# Nanobody changes at the strand surface of a MarR family regulator

The nanobody covers a stretch of β-strand on a bacterial MarR family EPS-associated transcriptional regulator, along with parts of the neighboring helices and a loop. This surface mixes lysine and arginine with exposed nonpolar side chains.

Target sequence: MDEHHLKLLRELTKEPGISQRELARRLGISLGKVNYLLKALINKGYVKIKRFKNSNNKLAYMYILTPRGISQKLELTYKFLKRKSEEYERLKREIEELKNDLET

Starting nanobody: QVQLQESGGGLVQPGGSLRLSCAASGFTFSDYDMSWVRQAPGEGREWVSYISAGSDITYYARSVKGRFTIARDNVKNTLYLLMDSLKSDDTAVYYCARLVDYDSPPNERDHWGQGTQVTVSS

Computed backbone of the complex, before any changes:
Amino acid sequence: MDEHHLKLLRELTKEPGISQRELARRLGISLGKVNYLLKALINKGYVKIKRFKNSNNKLAYMYILTPRGISQKLELTYKFLKRKSEEYERLKREIEELKNDLET
Amino acid sequence: QVQLQESGGGLVQPGGSLRLSCAASGFTFSDYDMSWVRQAPGEGREWVSYISAGSDITYYARSVKGRFTIARDNVKNTLYLLMDSLKSDDTAVYYCARLVDYDSPPNERDHWGQGTQVTVSS
Repeated sequence: MDEHHLKLLRELTKEPGISQRELARRLGISLGKVNYLLKALINKGYVKIKRFKNSNNKLAYMYILTPRGISQKLELTYKFLKRKSEEYERLKREIEELKNDLET
Repeated sequence: QVQLQESGGGLVQPGGSLRLSCAASGFTFSDYDMSWVRQAPGEGREWVSYISAGSDITYYARSVKGRFTIARDNVKNTLYLLMDSLKSDDTAVYYCARLVDYDSPPNERDHWGQGTQVTVSS
């Protein structure tokens, strides 16, 4: 599972009723990629789909994380938090080296 | 037949509180995930909150998280929305909605109540 899977799970936790088009916009990926990622998460049992009609009789969908999906999101969060923290520390060291070069 | 009836709306001052209720009948309430949705004047519908059939999973829209609490009583067949710290932006008609699985049969329909008006005076 890559970082796009985590980003998608994070967005669904915030807004289960978000459209796939808005997901694509927020993640900076194609609508087709969003559809593919959602199908993969549903097939793995991490997400379920609920539907209802709005007052205009148009269908609306909600993407709900299952208990397994919540656990998977947590697992991915720890993985990518560690990766980002290591990247931050690396960049911090590089910035200090450049600052030192300018001072002396 | 499936019926959902919202109540508990009214006029309230900013910072005030309300409790909305949704009485359900005509179906096995405890089998269905439920949601609150609102519609402000001149705007589209905004999803507000979700609760699973067993009450073990809840979600809130970013605009209401920390201020609203969704709850259900599967014995009384009633859905609730506890609204605290109300703002003028919360002024809307509030609907409860019965959710169904995406792949449910065509004759199993999602349903809405008629709505209850919440007005937060500015």

Numbering is sequential along each chain and follows no antibody scheme. In the starting design, CDR3 lies along target residues I49 to K53, CDR1 meets target K48 and K50, and CDR2 covers target M62, I64 and P67. Framework residues gather around target F52.

All structures and binding effects described here are computed, and none has been measured.

## Y to M at position 50 and S to G at position 104

Predicted affinity falls sharply from the starting design. Binder Y50 in CDR2 rests against target M62 and I64, while binder S104 in CDR3 only grazes target R51. The variant cannot be placed reliably on the target. Glycine may loosen the loop, but this pair does not separate the two effects.

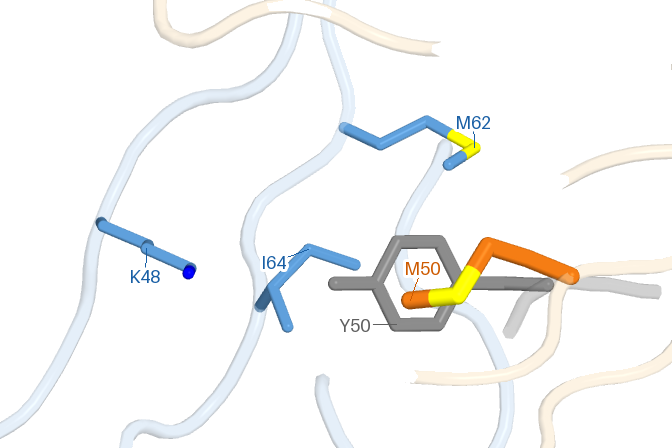
Y to M at position 50 near target K48, M62 and I64, with the old side chain gray, the new one orange and target residues blue. In every panel, a dashed line is a polar contact in that particular model; a bond that most other predictions lack is treated as absent in the text.

## S to W at position 35

The calculation disfavors this change. Binder S35 in CDR1 makes marginal contact with target M62, and with tryptophan there is no dependable model of the complex. The large indole probably lacks room.

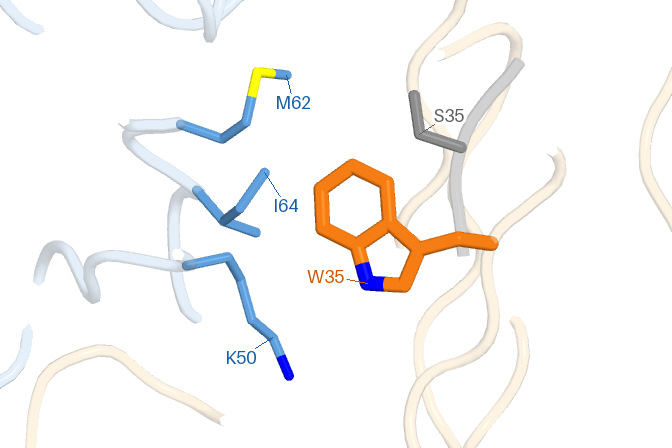
S to W at position 35, with target K50, M62 and I64.

## D to Y at position 33 and D to E at position 110

Together these changes greatly decrease predicted affinity. Binder D33 in CDR1 forms salt bridges with target K48 and K50, and binder D110 in CDR3 lies against target F52 and K53. The new contacts are uncertain. Tyrosine cannot replace the charge pairing, which is a plausible cause, although the longer glutamate may also fit poorly.

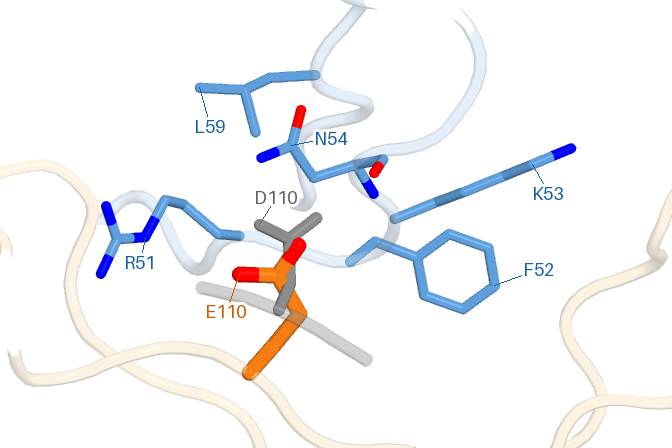
D to E at position 110, with target R51, F52, K53 and N54.

## L to F at position 99 and D to W at position 101

This CDR3 pair is strongly disfavored. Binder L99 contacts target K50, F52 and M62, while binder D101 has a salt bridge to target K50 and a backbone hydrogen bond with target R51. No clear binding arrangement emerges, perhaps because the larger rings crowd the strand.

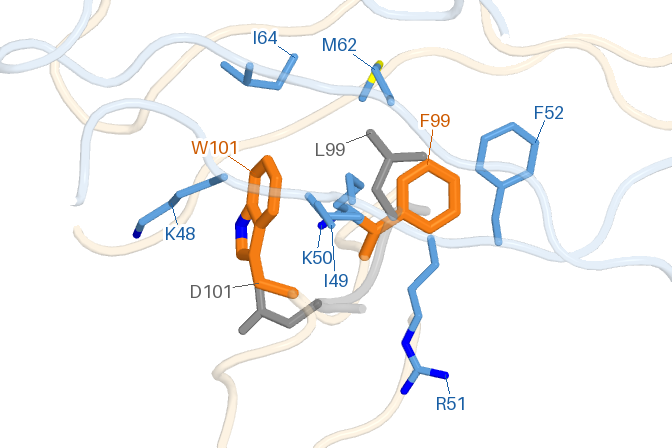
L to F at position 99 and D to W at position 101, with target K48 to F52, M62 and I64.

## Y to V at position 102 and D to I at position 110

Predicted affinity decreases. Binder Y102 in CDR3 pairs its backbone with that of target I49, touches target I49 and Y61, and has a backbone hydrogen bond with target R51. The variant's placement is unresolved. Valine offers less packing surface and isoleucine removes a charge near target K53, so either could contribute.

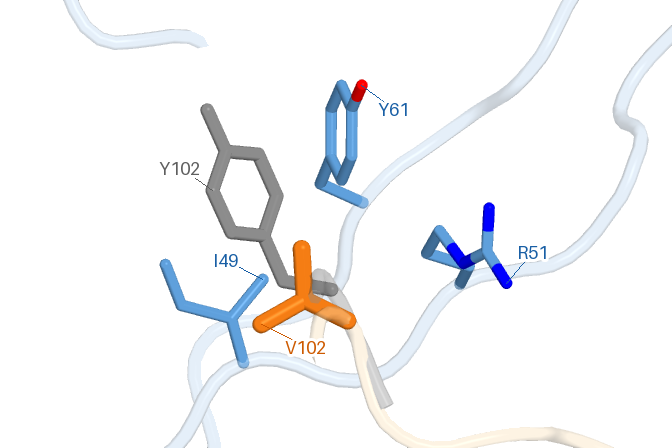
Y to V at position 102, with target I49, R51 and Y61.

## S to A at position 104

Predicted affinity is essentially unchanged, and alanine is not retained. Like serine, it only brushes target R51, suggesting that the hydroxyl contributes little.

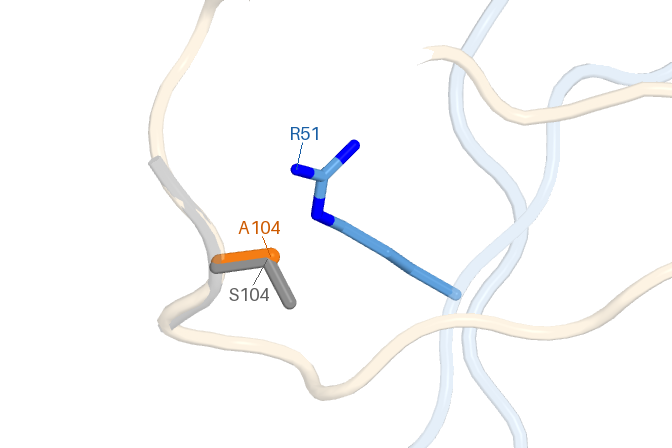
S to A at position 104, beside target R51.

## D to I at position 33 and I to F at position 57

A large fall in predicted affinity follows, and the variant has no trustworthy bound model. Isoleucine cannot form the salt bridges of binder D33 to target K48 and K50. In CDR2, phenylalanine may also be too bulky where binder I57 meets target P67.

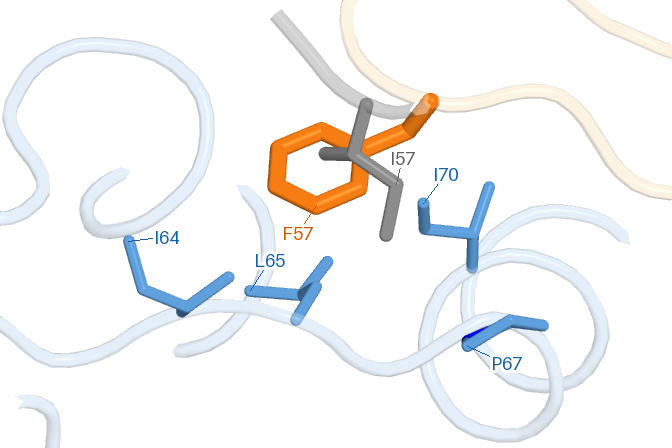
I to F at position 57, with target I64, L65, P67 and I70.

## D to Y at position 110

This single change is heavily disfavored by the calculation. Binder D110 sits against target F52 and K53, whereas the contacts of tyrosine cannot be established. The site appears to suit a short acidic side chain better than a large ring, possibly because of tight space and the nearby lysine.

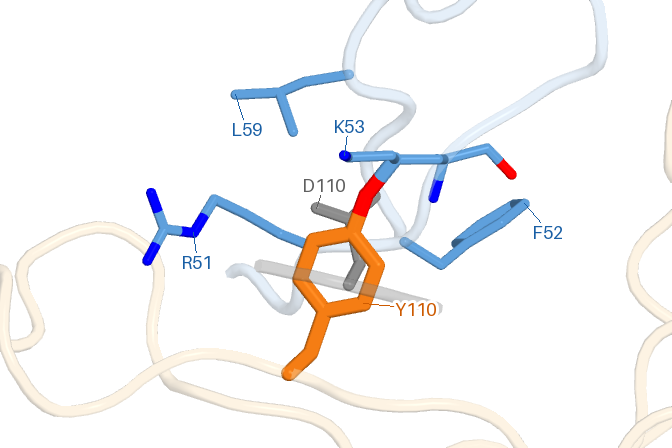
D to Y at position 110, with target R51, F52, K53 and L59.

## L to F at position 99 and D to M at position 101

Predicted affinity falls steeply, with no reliable complex to inspect. Flexible methionine at position 101 does not rescue the pairing with binder F99. The ring may fit badly near target F52, or methionine may be a poor partner for target K50, since it offers neither charge nor a good hydrogen bond.

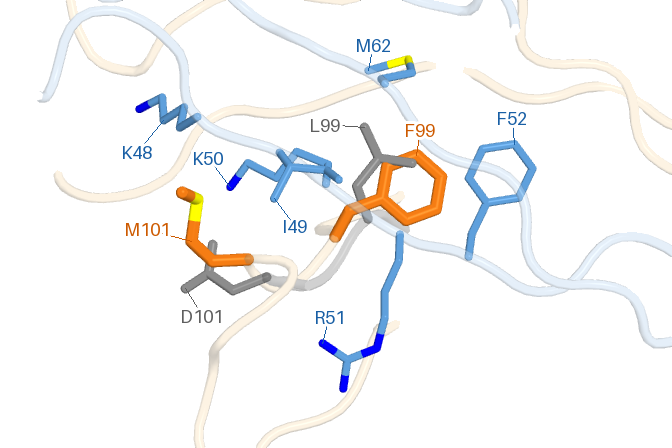
L to F at position 99 and D to M at position 101, with target K48 to F52 and M62.

## S to A at position 104 and R to Q at position 109

The calculation is about neutral on this pair, and neither change is kept. Binder A104 now has a backbone hydrogen bond with target R51, without evident benefit. At position 109 in CDR3, neither arginine nor glutamine holds a lasting target contact.

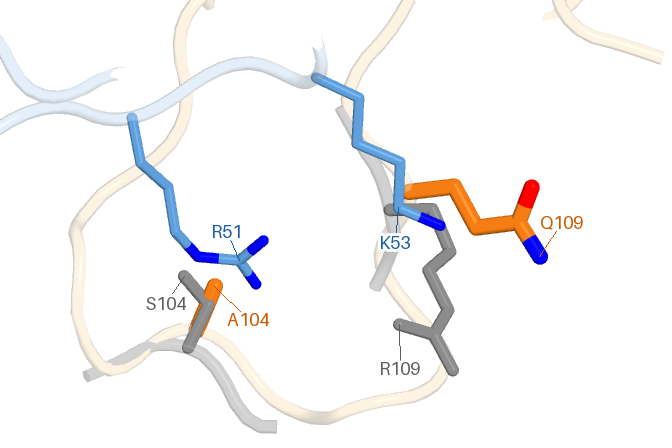
S to A at position 104 and R to Q at position 109, with target R51 and K53.

## Y to V at position 102 and D to Y at position 110

Predicted affinity decreases greatly, leaving the starting design as the best design so far. The bound geometry is uncertain. Tyrosine at position 110, beside target F52 and K53, is already strongly disfavored alone, so any added cost of losing the binder Y102 ring against target I49 and Y61 is unclear.

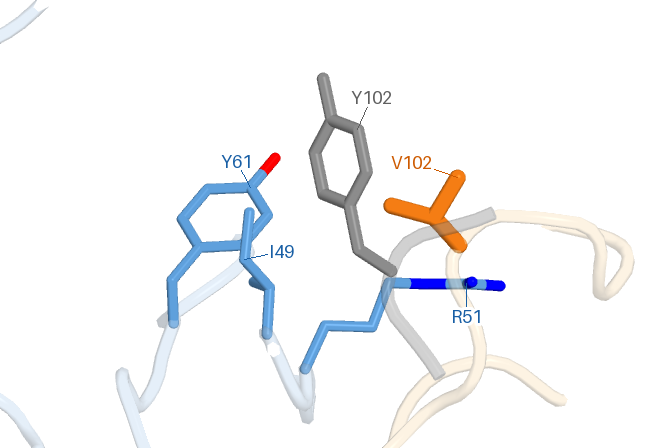
Y to V at position 102, with the variant laid onto the earlier design's pose near target I49, R51 and Y61.

## D to N at position 31 and S to L at position 52

Predicted affinity rises, and this variant becomes the best design so far. In CDR2, binder S52 has no persistent target contact, while L52 reaches target P67. Position 31 in CDR1 has none before or after. New nonpolar contact is thus a plausible explanation, though neither change is isolated.

Elsewhere, binder W47 gains contact with target F52, binder Y50 meets target K50, and binder R62 forms a salt bridge with target E15. Binder Y59 loses target T13, binder L99 loses target M62, and binder V100 gives up its backbone pairing with target R51.

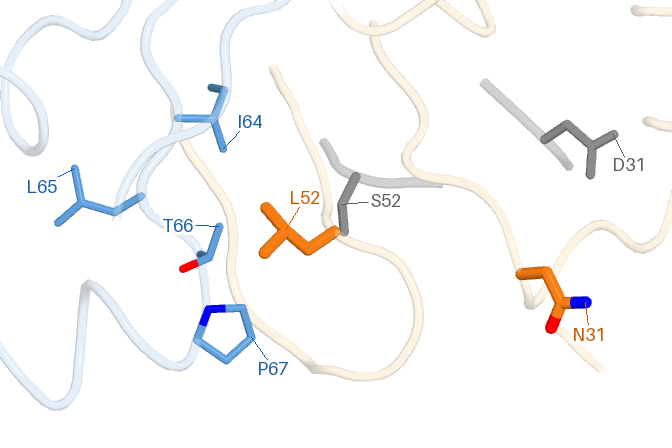
S to L at position 52 and D to N at position 31, with target I64 to P67.

## D to W at position 33 and D to L at position 110

Against the new best design so far, this pair is strongly disfavored. Binder D33 still bridges target K48 and K50 in that design, while binder D110 only skims target R51 and F52. The variant finds no convincing placement, possibly because two acids beside a basic strand give way to larger nonpolar groups.

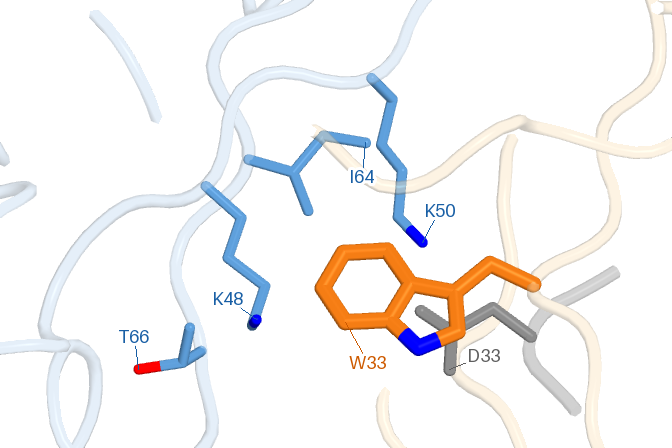
D to W at position 33, with target K48, K50, I64 and T66.

## Y to M at position 50

Predicted affinity increases, and binder M50 is carried forward with N31 and L52. Tyrosine hydrogen-bonds to target K50 and contacts target K50, M62 and I64. Methionine keeps only the packing against target K50 and I64, and binder L52 loses its contact with target P67.

These losses do not explain the gain, although a flexible side chain may fit more easily. The earlier fall with this same change could reflect the accompanying glycine at position 104 or the absence of binder N31 and L52.

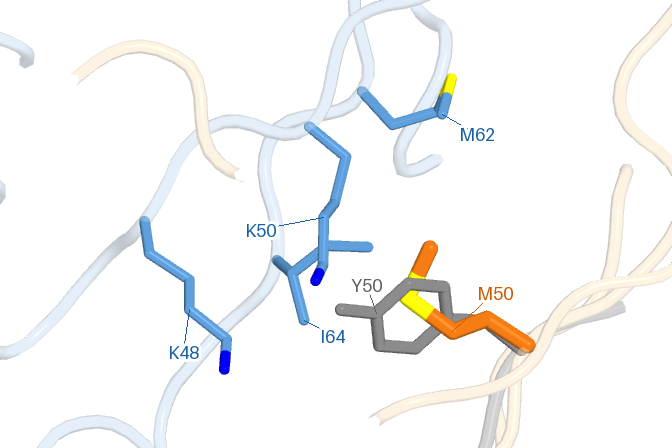
Y to M at position 50, with target K48, K50, M62 and I64.

## F to L at position 29 and D to T at position 101

The calculation favors this pair, and both changes join the best design so far. Binder D101 lies against target K50 and forms a salt bridge with it. Binder T101 instead hydrogen-bonds to that lysine and touches target K48, while framework R45 gains contact with target F52.

Threonine may suit the site by staying small and polar while adding a methyl group. Position 29 in CDR1 has no stable target contact with either residue, but an indirect effect remains possible.

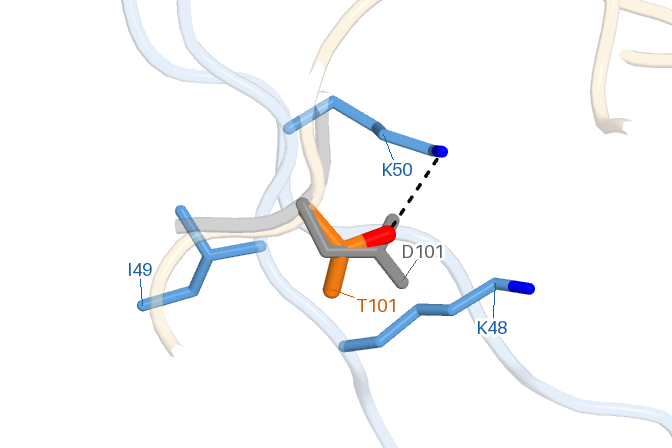
D to T at position 101, with target K48, I49 and K50.

## I to D at position 57 and Y to I at position 102

Predicted affinity falls far below that of the best design so far, and both changes are dropped. Binder I57 contacts target P67 and I70. Binder Y102 pairs with the backbone of target I49 and lies against target I49 and R51. The new interface cannot be modelled with confidence. A charge on the nonpolar helix patch and loss of the aromatic ring could each be costly.

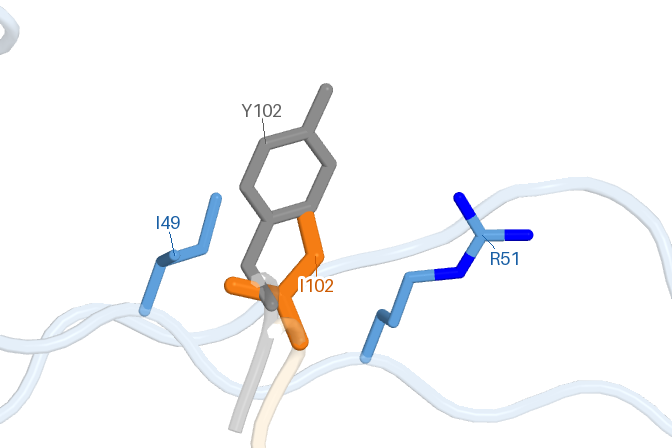
Y to I at position 102, with target I49 and R51.

## The combined changes at positions 29, 31, 50, 52 and 101

The overall best design carries L29, N31, M50, L52 and T101. Its predicted affinity is far above that of the start, and its interface is modelled with confidence.

Final sequence: QVQLQESGGGLVQPGGSLRLSCAASGFTLSNYDMSWVRQAPGEGREWVSMILAGSDITYYARSVKGRFTIARDNVKNTLYLLMDSLKSDDTAVYYCARLVTYDSPPNERDHWGQGTQVTVSS

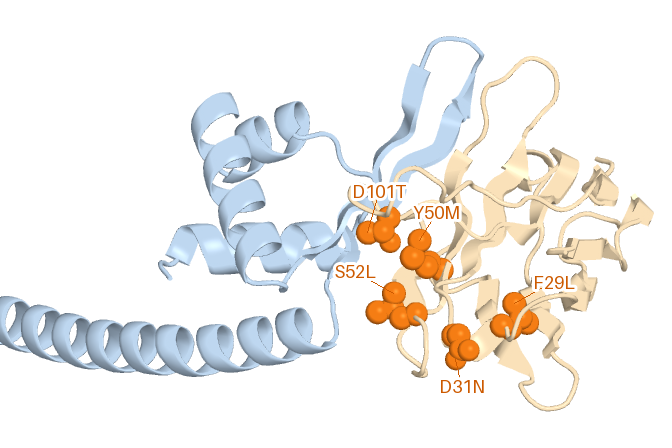
The whole final complex, with the target pale blue, the binder pale orange and side chains that differ from the start as orange spheres.

Along the target's basic strand, the predictions favor compact polar partners for K48 and K50: an acid at binder position 33 and a small hydrogen-bonding residue at 101. They also favor keeping binder Y102, with its backbone paired to target I49, and aspartate at 110, although that residue is not among the final contacts.

Around these, the favored interface is largely nonpolar. Binder V37, R45, W47, L99 and W112 surround target F52. Binder M50, L52 and Y59 cover target I64, and binder I57 covers target P67 and I70. Binder R62 adds a salt bridge to target E15.

The clearest changes to avoid, according to the predictions, are tryptophan at binder position 35 and tyrosine at 110, each disfavored alone. Variants that replace binder D33, I57, L99 or Y102, or put a large nonpolar residue at 101, are also disfavored, though that evidence comes only from paired changes.